# Reshaping a minibinder for a Planobispora rosea protein

A tryptophan on one of the target's helices marks this site, a largely hydrophobic surface that also offers an arginine and exposed backbone. The target is a Tyr recombinase domain-containing protein from Planobispora rosea, possibly a single domain of it.

Target sequence: MDQVPTGEKIAEWIALGYEVSQLAGDVITLAMGTGLRYGEITALRPCDIDLKRRRLTVARAVKEDGEPRRLYIVPYGKSDAALRTIRMADSVVLMLKRRTKDVPDQELIFTAPKGGILHSNGWSRIWLRASSRSAPFGLD

Starting minibinder, 77 residues: MFEKLDKEEKEYAKKAGGKENTKEGRKLRKVQLQRNFIELLEMQGMKPDPKKVEKFVEFVLDNKPEFDKILKKAVER

Predicted complex (target, then binder):
Amino acid sequence: MDQVPTGEKIAEWIALGYEVSQLAGDVITLAMGTGLRYGEITALRPCDIDLKRRRLTVARAVKEDGEPRRLYIVPYGKSDAALRTIRMADSVVLMLKRRTKDVPDQELIFTAPKGGILHSNGWSRIWLRASSRSAPFGLD
Amino acid sequence: MFEKLDKEEKEYAKKAGGKENTKEGRKLRKVQLQRNFIELLEMQGMKPDPKKVEKFVEFVLDNKPEFDKILKKAVER
């Protein structure tokens, strides 16, 4: 117990995310609640979400590669081990119900400020002013 | 670090076959959570302690209702 972050410290980290932005808090909530990779989170669309059955389908991921660096979405093939459907807990359902309201089925749920794919550099910029000392997992 | 976790994720995903409450399914969830947390923390400019991340992930897997309550309270604010 003394080697595991307390629920209070975890709640503080999530709250810090929401103080930074609703996007930051929602991404953290989804990552912590589902086990999705960042590239899978940023490739999610409302058509992937079945709120009634509490299921989320992981069908694609954002890739970043090339020079100059390109961002693009790669669908998982039917035999790809990464293609999967997971059960969503209440917290994830609640967040995605809000997040997907009025978002067309084929558009991204999480986007950069000007629209389009939220790339890794955009995520890093969200946190530039936030203190890393608030995070429960850092080296002391 | 991600190379090892990526390899393990692919292996356990095959073995689990989508079944969450098997031994292989739990291992898959553990690897996925570890990778996700480390990735997000590093992208925030932190240097996460892998041992703390692993122990937290074990807590999440063993205490799902309690952890969901923490997340739900945060989402509701």

That tryptophan, target Trp13, meets the binder's second helix. Every structure and effect described here comes from computer prediction, not measurement. All mutations are in the binder, and each candidate is built on and compared with the reference, the best design so far.

## 1. F56Y/F67W/D68N

Is F56Y/F67W/D68N something I'd regret ordering?

Result: Probably; predicted binding gets worse.

Binder Phe56 (helix 3) and Phe67 (helix 4) both rest on target Ile10 and Met32, while binder Asp68 hydrogen-bonds to target Ser91. Bulkier aromatics may crowd this patch, but the candidate cannot be placed reliably, so the cause is unknown.

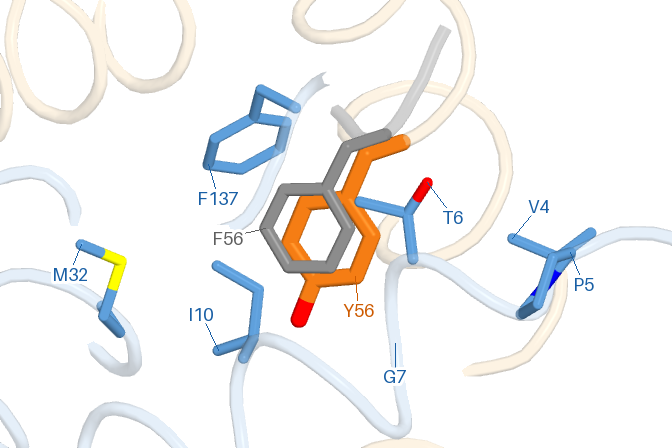
F56Y near target Ile10, Met32 and Phe137, with the old side chain gray, the new one orange and target residues blue. Dashes in these pictures mark polar contacts in a single prediction; the text follows the consensus of the predictions, so the two can differ.

## 2. Q32D/L41A/I70A

Should I prioritize Q32D/L41A/I70A when choosing binders to make?

Result: No, deprioritize it; predicted binding falls.

In binder helix 2, Gln32 only grazes the target, but Leu41 covers target Trp13 and Phe137. Binder Ile70, in helix 4, meets target Gly7 and Ala11. The alanines plausibly sacrifice hydrophobic contact, though no dependable structure confirms this.

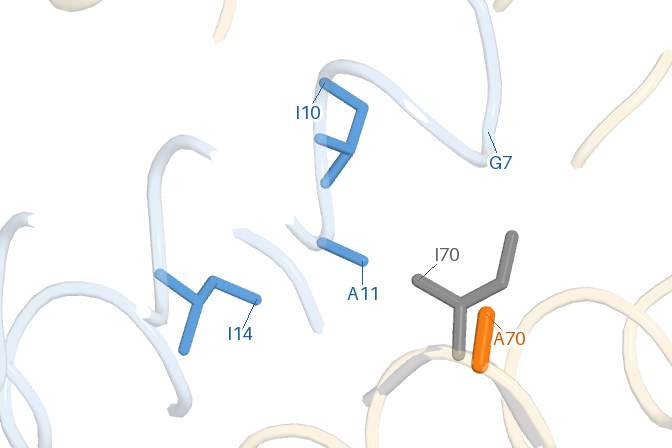
I70A beside target Gly7 and Ala11.

## 3. N36A

Might N36A be expected to bind more poorly?

Result: No; it is predicted to bind better, and becomes the reference.

This helix 2 residue gives up a hydrogen bond to the backbone of target Leu36 but stays against target Gly35. Binder Glu39 gains packing on target Tyr38, and binder Leu40 trades target Ala31 for Ile28. Small, helix-friendly alanine may let the helix settle better.

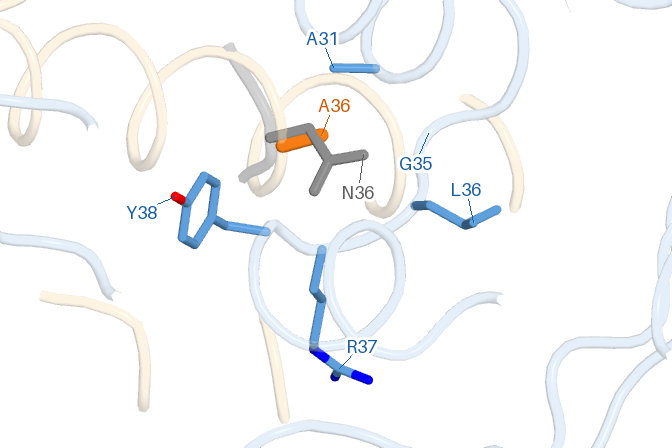
N36A beside target Gly35, Leu36 and Tyr38.

## 4. P48I

P48I: good idea or bad idea?

Result: Neither, really. Predicted binding holds steady, and proline stays.

Either side chain, in the binder loop after helix 2, only brushes the target's tail around Leu139. Hydrogen bonds to that tail disappear while helix 2 gains contacts, perhaps an even trade.

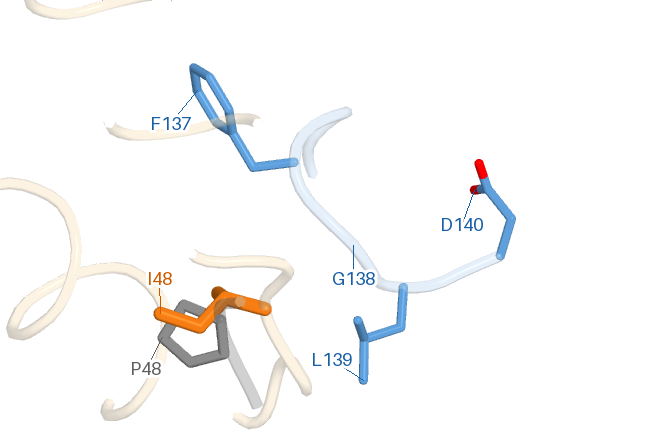
P48I near target Phe137 and Leu139.

## 5. K15E

Gain, loss or no change from K15E?

Result: No real change is predicted, so the reference stands.

Neither lysine nor glutamate at this helix 1 position keeps any contact with the target, which probably explains why reversing the charge matters little.

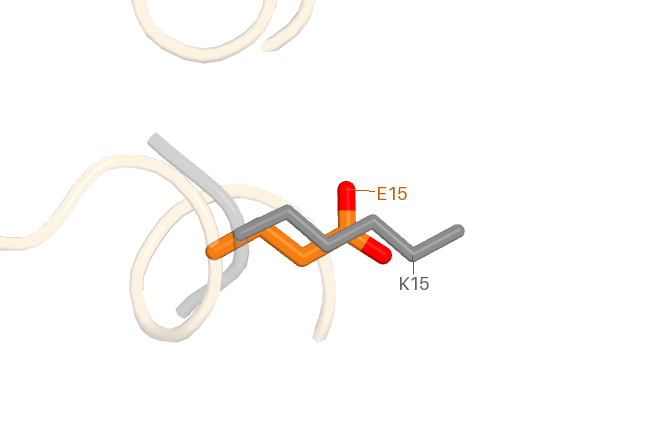
K15E, with no target residue close enough to draw.

## 6. F59S

How does F59S stack up against the reference?

Result: Roughly level in predicted binding; it is not kept.

Binder Phe59, in helix 3, touches target Val4 and Ile10, and serine loses both. Those contacts seem dispensable, or are offset by new helix 2 packing on target Trp13 and Phe137.

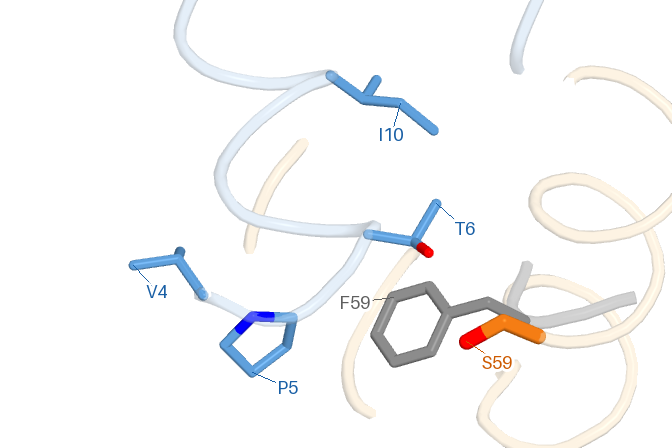
F59S near target Val4 and Ile10.

## 7. F56M

Would I regret ordering F56M?

Result: No, it improves predicted binding and joins N36A in the reference.

Phenylalanine lies against target Ile10, Met32 and Phe137. Methionine keeps Ile10 and exchanges the others for target Thr6, Trp13 and Leu139. Binder Leu40 also gains packing on Trp13, and binder Gln44 a hydrogen bond to it. A flexible hydrophobic chain may fit beside the tryptophan better than a rigid ring.

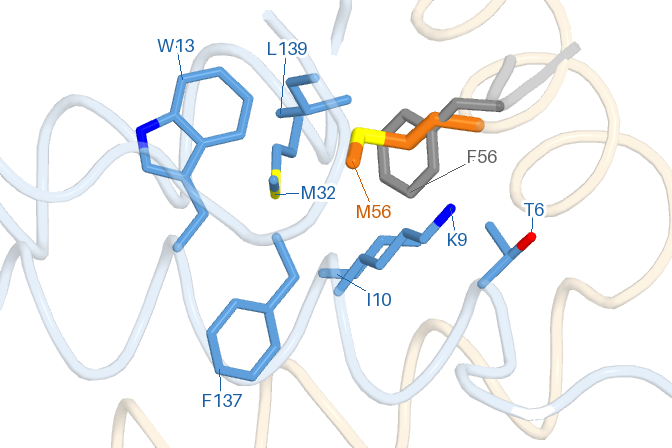
F56M among target Thr6, Ile10, Trp13 and Leu139.

## 8. E39Q/M56L/L71S

Does E39Q/M56L/L71S deserve priority?

Result: Not particularly; predicted binding is about the same, and the reference stays.

Binder Gln39 preserves glutamate's contacts with target Tyr38, and binder Leu56 still reaches target Trp13 and Leu139. In helix 4, Ser71 replaces leucine's packing on target Ile14, Thr29 and Ser91 with a hydrogen bond to that serine. The changes are tolerated together, though they could mask one another.

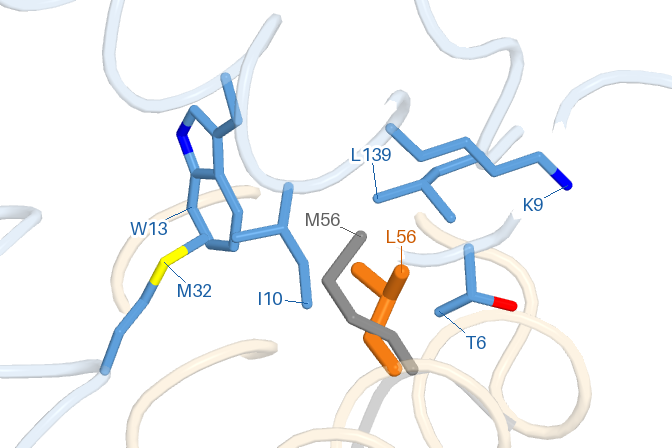
M56L near target Lys9, Trp13 and Leu139.

## 9. M43F

Should I expect poorer binding from M43F?

Result: No; modelled binding is similar, and methionine stays.

Both side chains at this helix 2 position nestle against target Tyr38, Ser120 and Trp123. The ring finds no new partner, suggesting that either large hydrophobic residue serves.

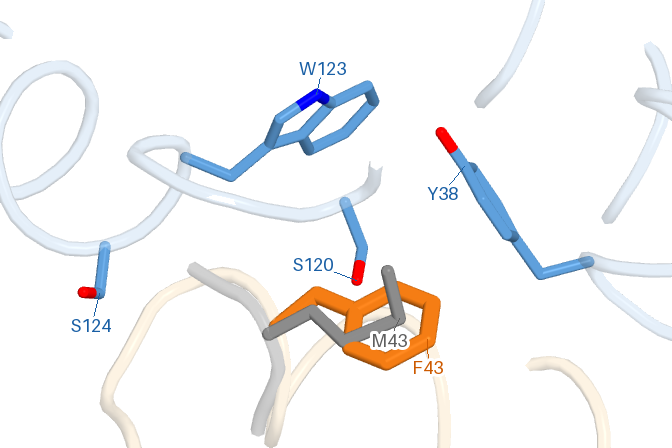
M43F beside target Tyr38, Ser120 and Trp123.

## 10. E39D

And E39D: good idea or bad?

Result: Bad idea by the prediction; binding drops.

Aspartate keeps the charge and the hydrogen bond to target Tyr38's backbone but stops packing against that residue. Glutamate's extra methylene, which glutamine shares, probably lets this helix 2 position do both jobs.

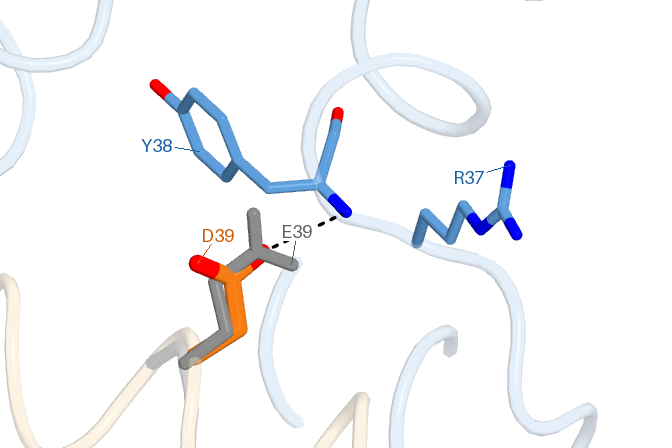
E39D beside target Arg37 and Tyr38.

## 11. V75L

Does V75L bring a gain, a loss or no change?

Result: Essentially no change in computed binding; valine stays.

Near the end of helix 4, valine touches target Thr29, Leu94 and Met95, whereas leucine touches target Tyr18, Ser91 and Met95. Binder Glu76 also leaves target Leu94. The longer chain seems merely to redistribute the packing.

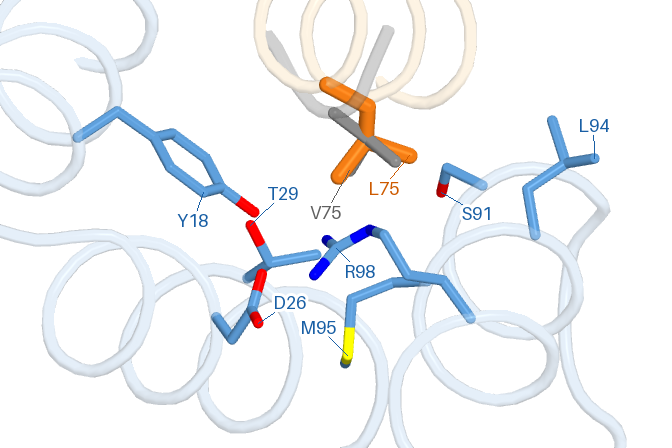
V75L among target Tyr18, Leu94 and Met95.

## 12. R35W/P48F/K52F

How does R35W/P48F/K52F compare with the reference?

Result: Behind it in predicted binding.

Binder Trp35, in helix 2, stays against target Arg37 without the old like-charge pairing, and binder Phe48 hardly reaches the target. In helix 3, Phe52 exchanges lysine's hydrogen bond to target Asp140's backbone for packing on target Lys9, Phe137 and Gly138. That lost bond might matter, but the contacts offer no clear explanation.

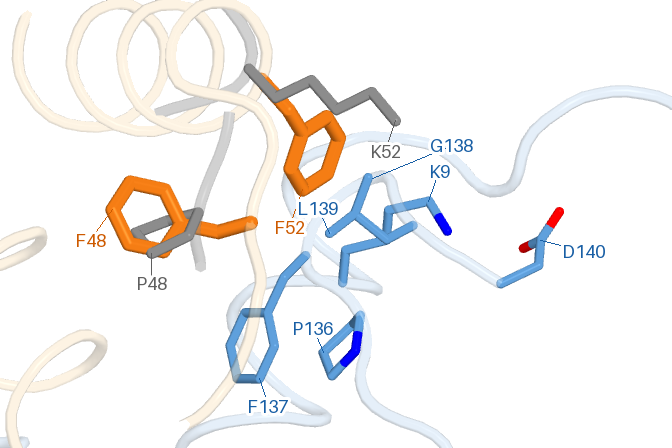
P48F/K52F near target Lys9, Phe137 and Asp140.

## 13. L33H

Is L33H an order I'd regret?

Result: Not really; predicted binding is about unchanged, and leucine stays.

Histidine keeps this helix 2 position against target Gly35 and adds a hydrogen bond to target Met32's backbone, while binder Leu40 loses target Ala31. The new bond may only repay the cost of taking a polar group out of water.

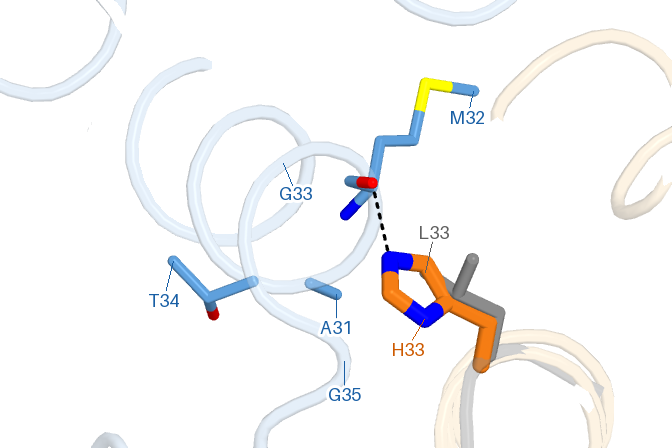
L33H beside target Met32 and Gly35.

## 14. L40M/D49W/L71A

Should L40M/D49W/L71A be a priority to make?

Result: Yes; predicted binding rises, and all three mutations enter the reference.

Binder Met40 retains leucine's contacts with target Trp13 and Ala31, drops target Ile28, and reaches target Tyr38 and Trp123. Binder Trp49, in the loop, only skims target Leu139, and binder Ala71 surrenders most of leucine's packing. Methionine bridging the aromatics is an appealing explanation, but no candidate isolates it.

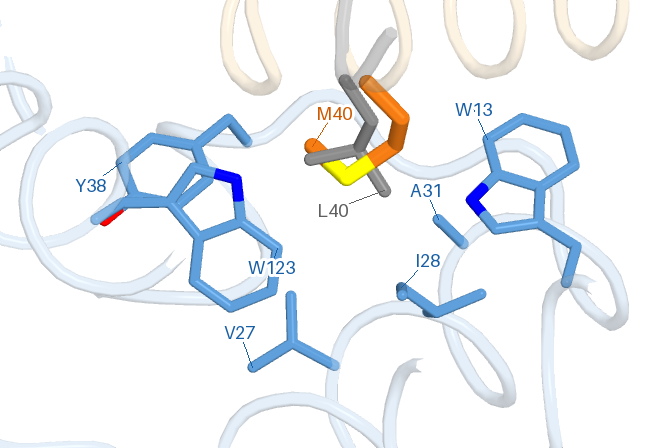
L40M among target Trp13, Tyr38 and Trp123.

## 15. R35D/E39F/L41S

Might R35D/E39F/L41S be expected to bind more poorly?

Result: Yes, far poorer binding is expected.

Binder Asp35 gains a salt bridge to target Arg37. However, binder Phe39 cannot hydrogen-bond to target Tyr38's backbone, and binder Ser41 scarcely reaches target Trp13, which leucine covers. Binder Met40 and Met43 lose contacts too. A loosened helix 2 apparently outweighs the better charge match, though no single mutation can be blamed.

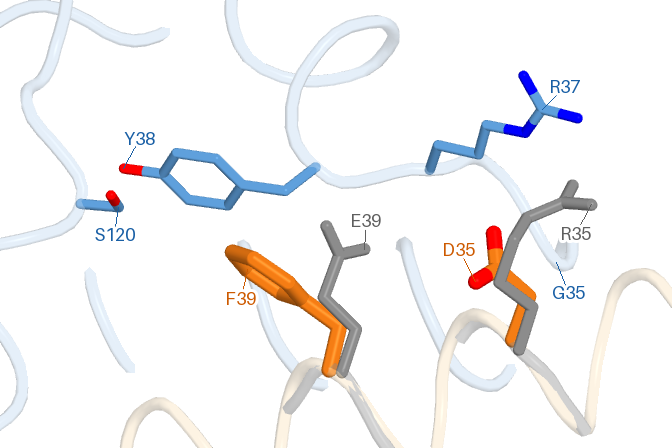
R35D/E39F beside target Arg37 and Tyr38.

## 16. F67Q

F67Q: good move or bad?

Result: A bad one in the model; predicted binding drops.

Phenylalanine rests on target Ile10, Met32 and Gly33, whereas glutamine touches only target Gly7. The binder shifts, and its helix 1 residues Asp6 and Glu9 lose their salt bridges to target Arg37. The ring probably helps position the whole binder.

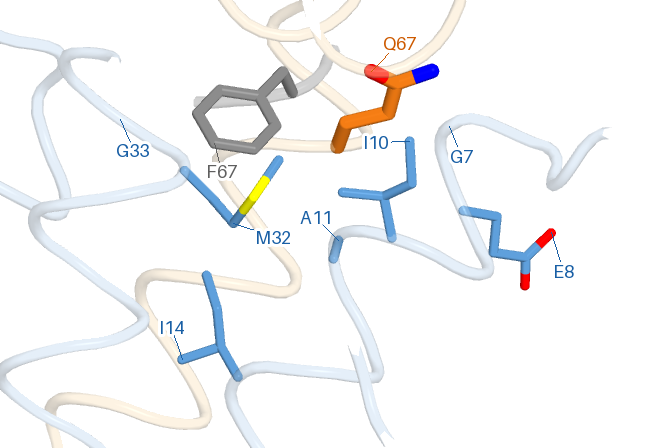
F67Q near target Gly7, Ile10 and Met32.

## 17. Q44M

Gain, loss or no change with Q44M?

Result: A predicted loss.

Binder Gln44, in helix 2, lies against target Trp13 and Trp127 and hydrogen-bonds to the former. Methionine keeps Trp127 and adds target Ile28 but loses Trp13. Even in hydrophobic surroundings, the tryptophan's ring NH probably favors a polar partner.

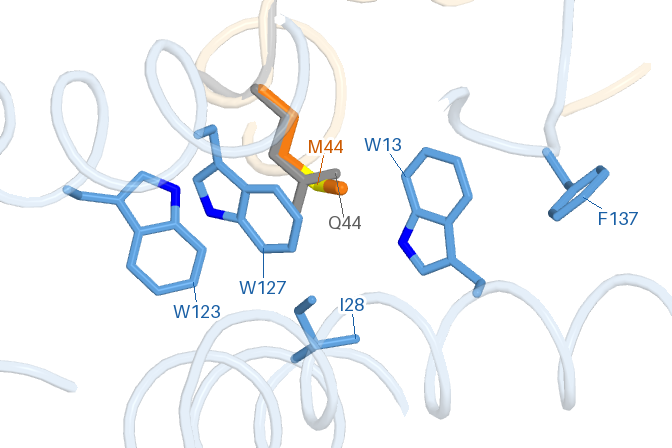
Q44M among target Trp13, Ile28 and Trp127.

## Which design comes out best?

N36A/L40M/D49W/F56M/L71A, reached with candidate 14, is predicted to bind far better than the start, with a confidently modelled interface.

Final sequence: MFEKLDKEEKEYAKKAGGKENTKEGRKLRKVQLQRAFIEMLEMQGMKPWPKKVEKMVEFVLDNKPEFDKIAKKAVER

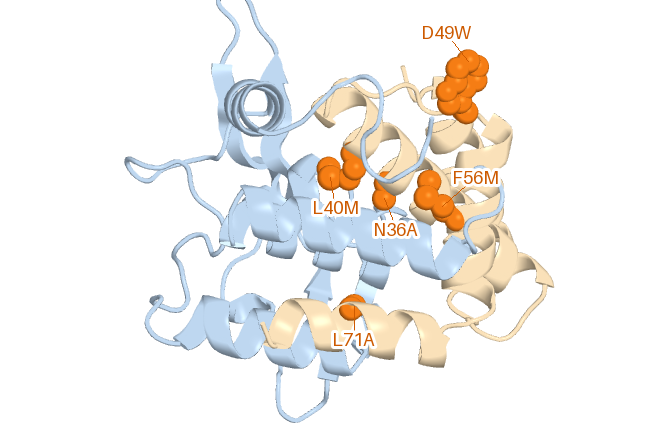
The final complex, with the target pale blue, the binder pale orange and side chains that differ from the start as orange spheres.

## What does this target want from a binder?

The predictions favor surrounding target Trp13 with nonaromatic hydrophobic side chains, here binder Met40, Leu41 and Met56, plus a hydrogen-bonding Gln44. Elsewhere on binder helix 2, they favor a small residue at 36, a large hydrophobic one at 43, and a polar one at 39 long enough to pack on target Tyr38 while bonding to its backbone. Binder Phe67 appears to anchor helix 4 on target Ile10 and Met32, in a pose where binder Asp6 and Glu9 pair with target Arg37.

Binder positions 15, 33, 48, 59 and 75 tolerate the single mutations tried, and 71 need not be large. The predictions argue against shortening Glu39, making position 67 polar, replacing Gln44's amide with a hydrophobic group, or giving up helix 2 packing and hydrogen bonds in return for a salt bridge.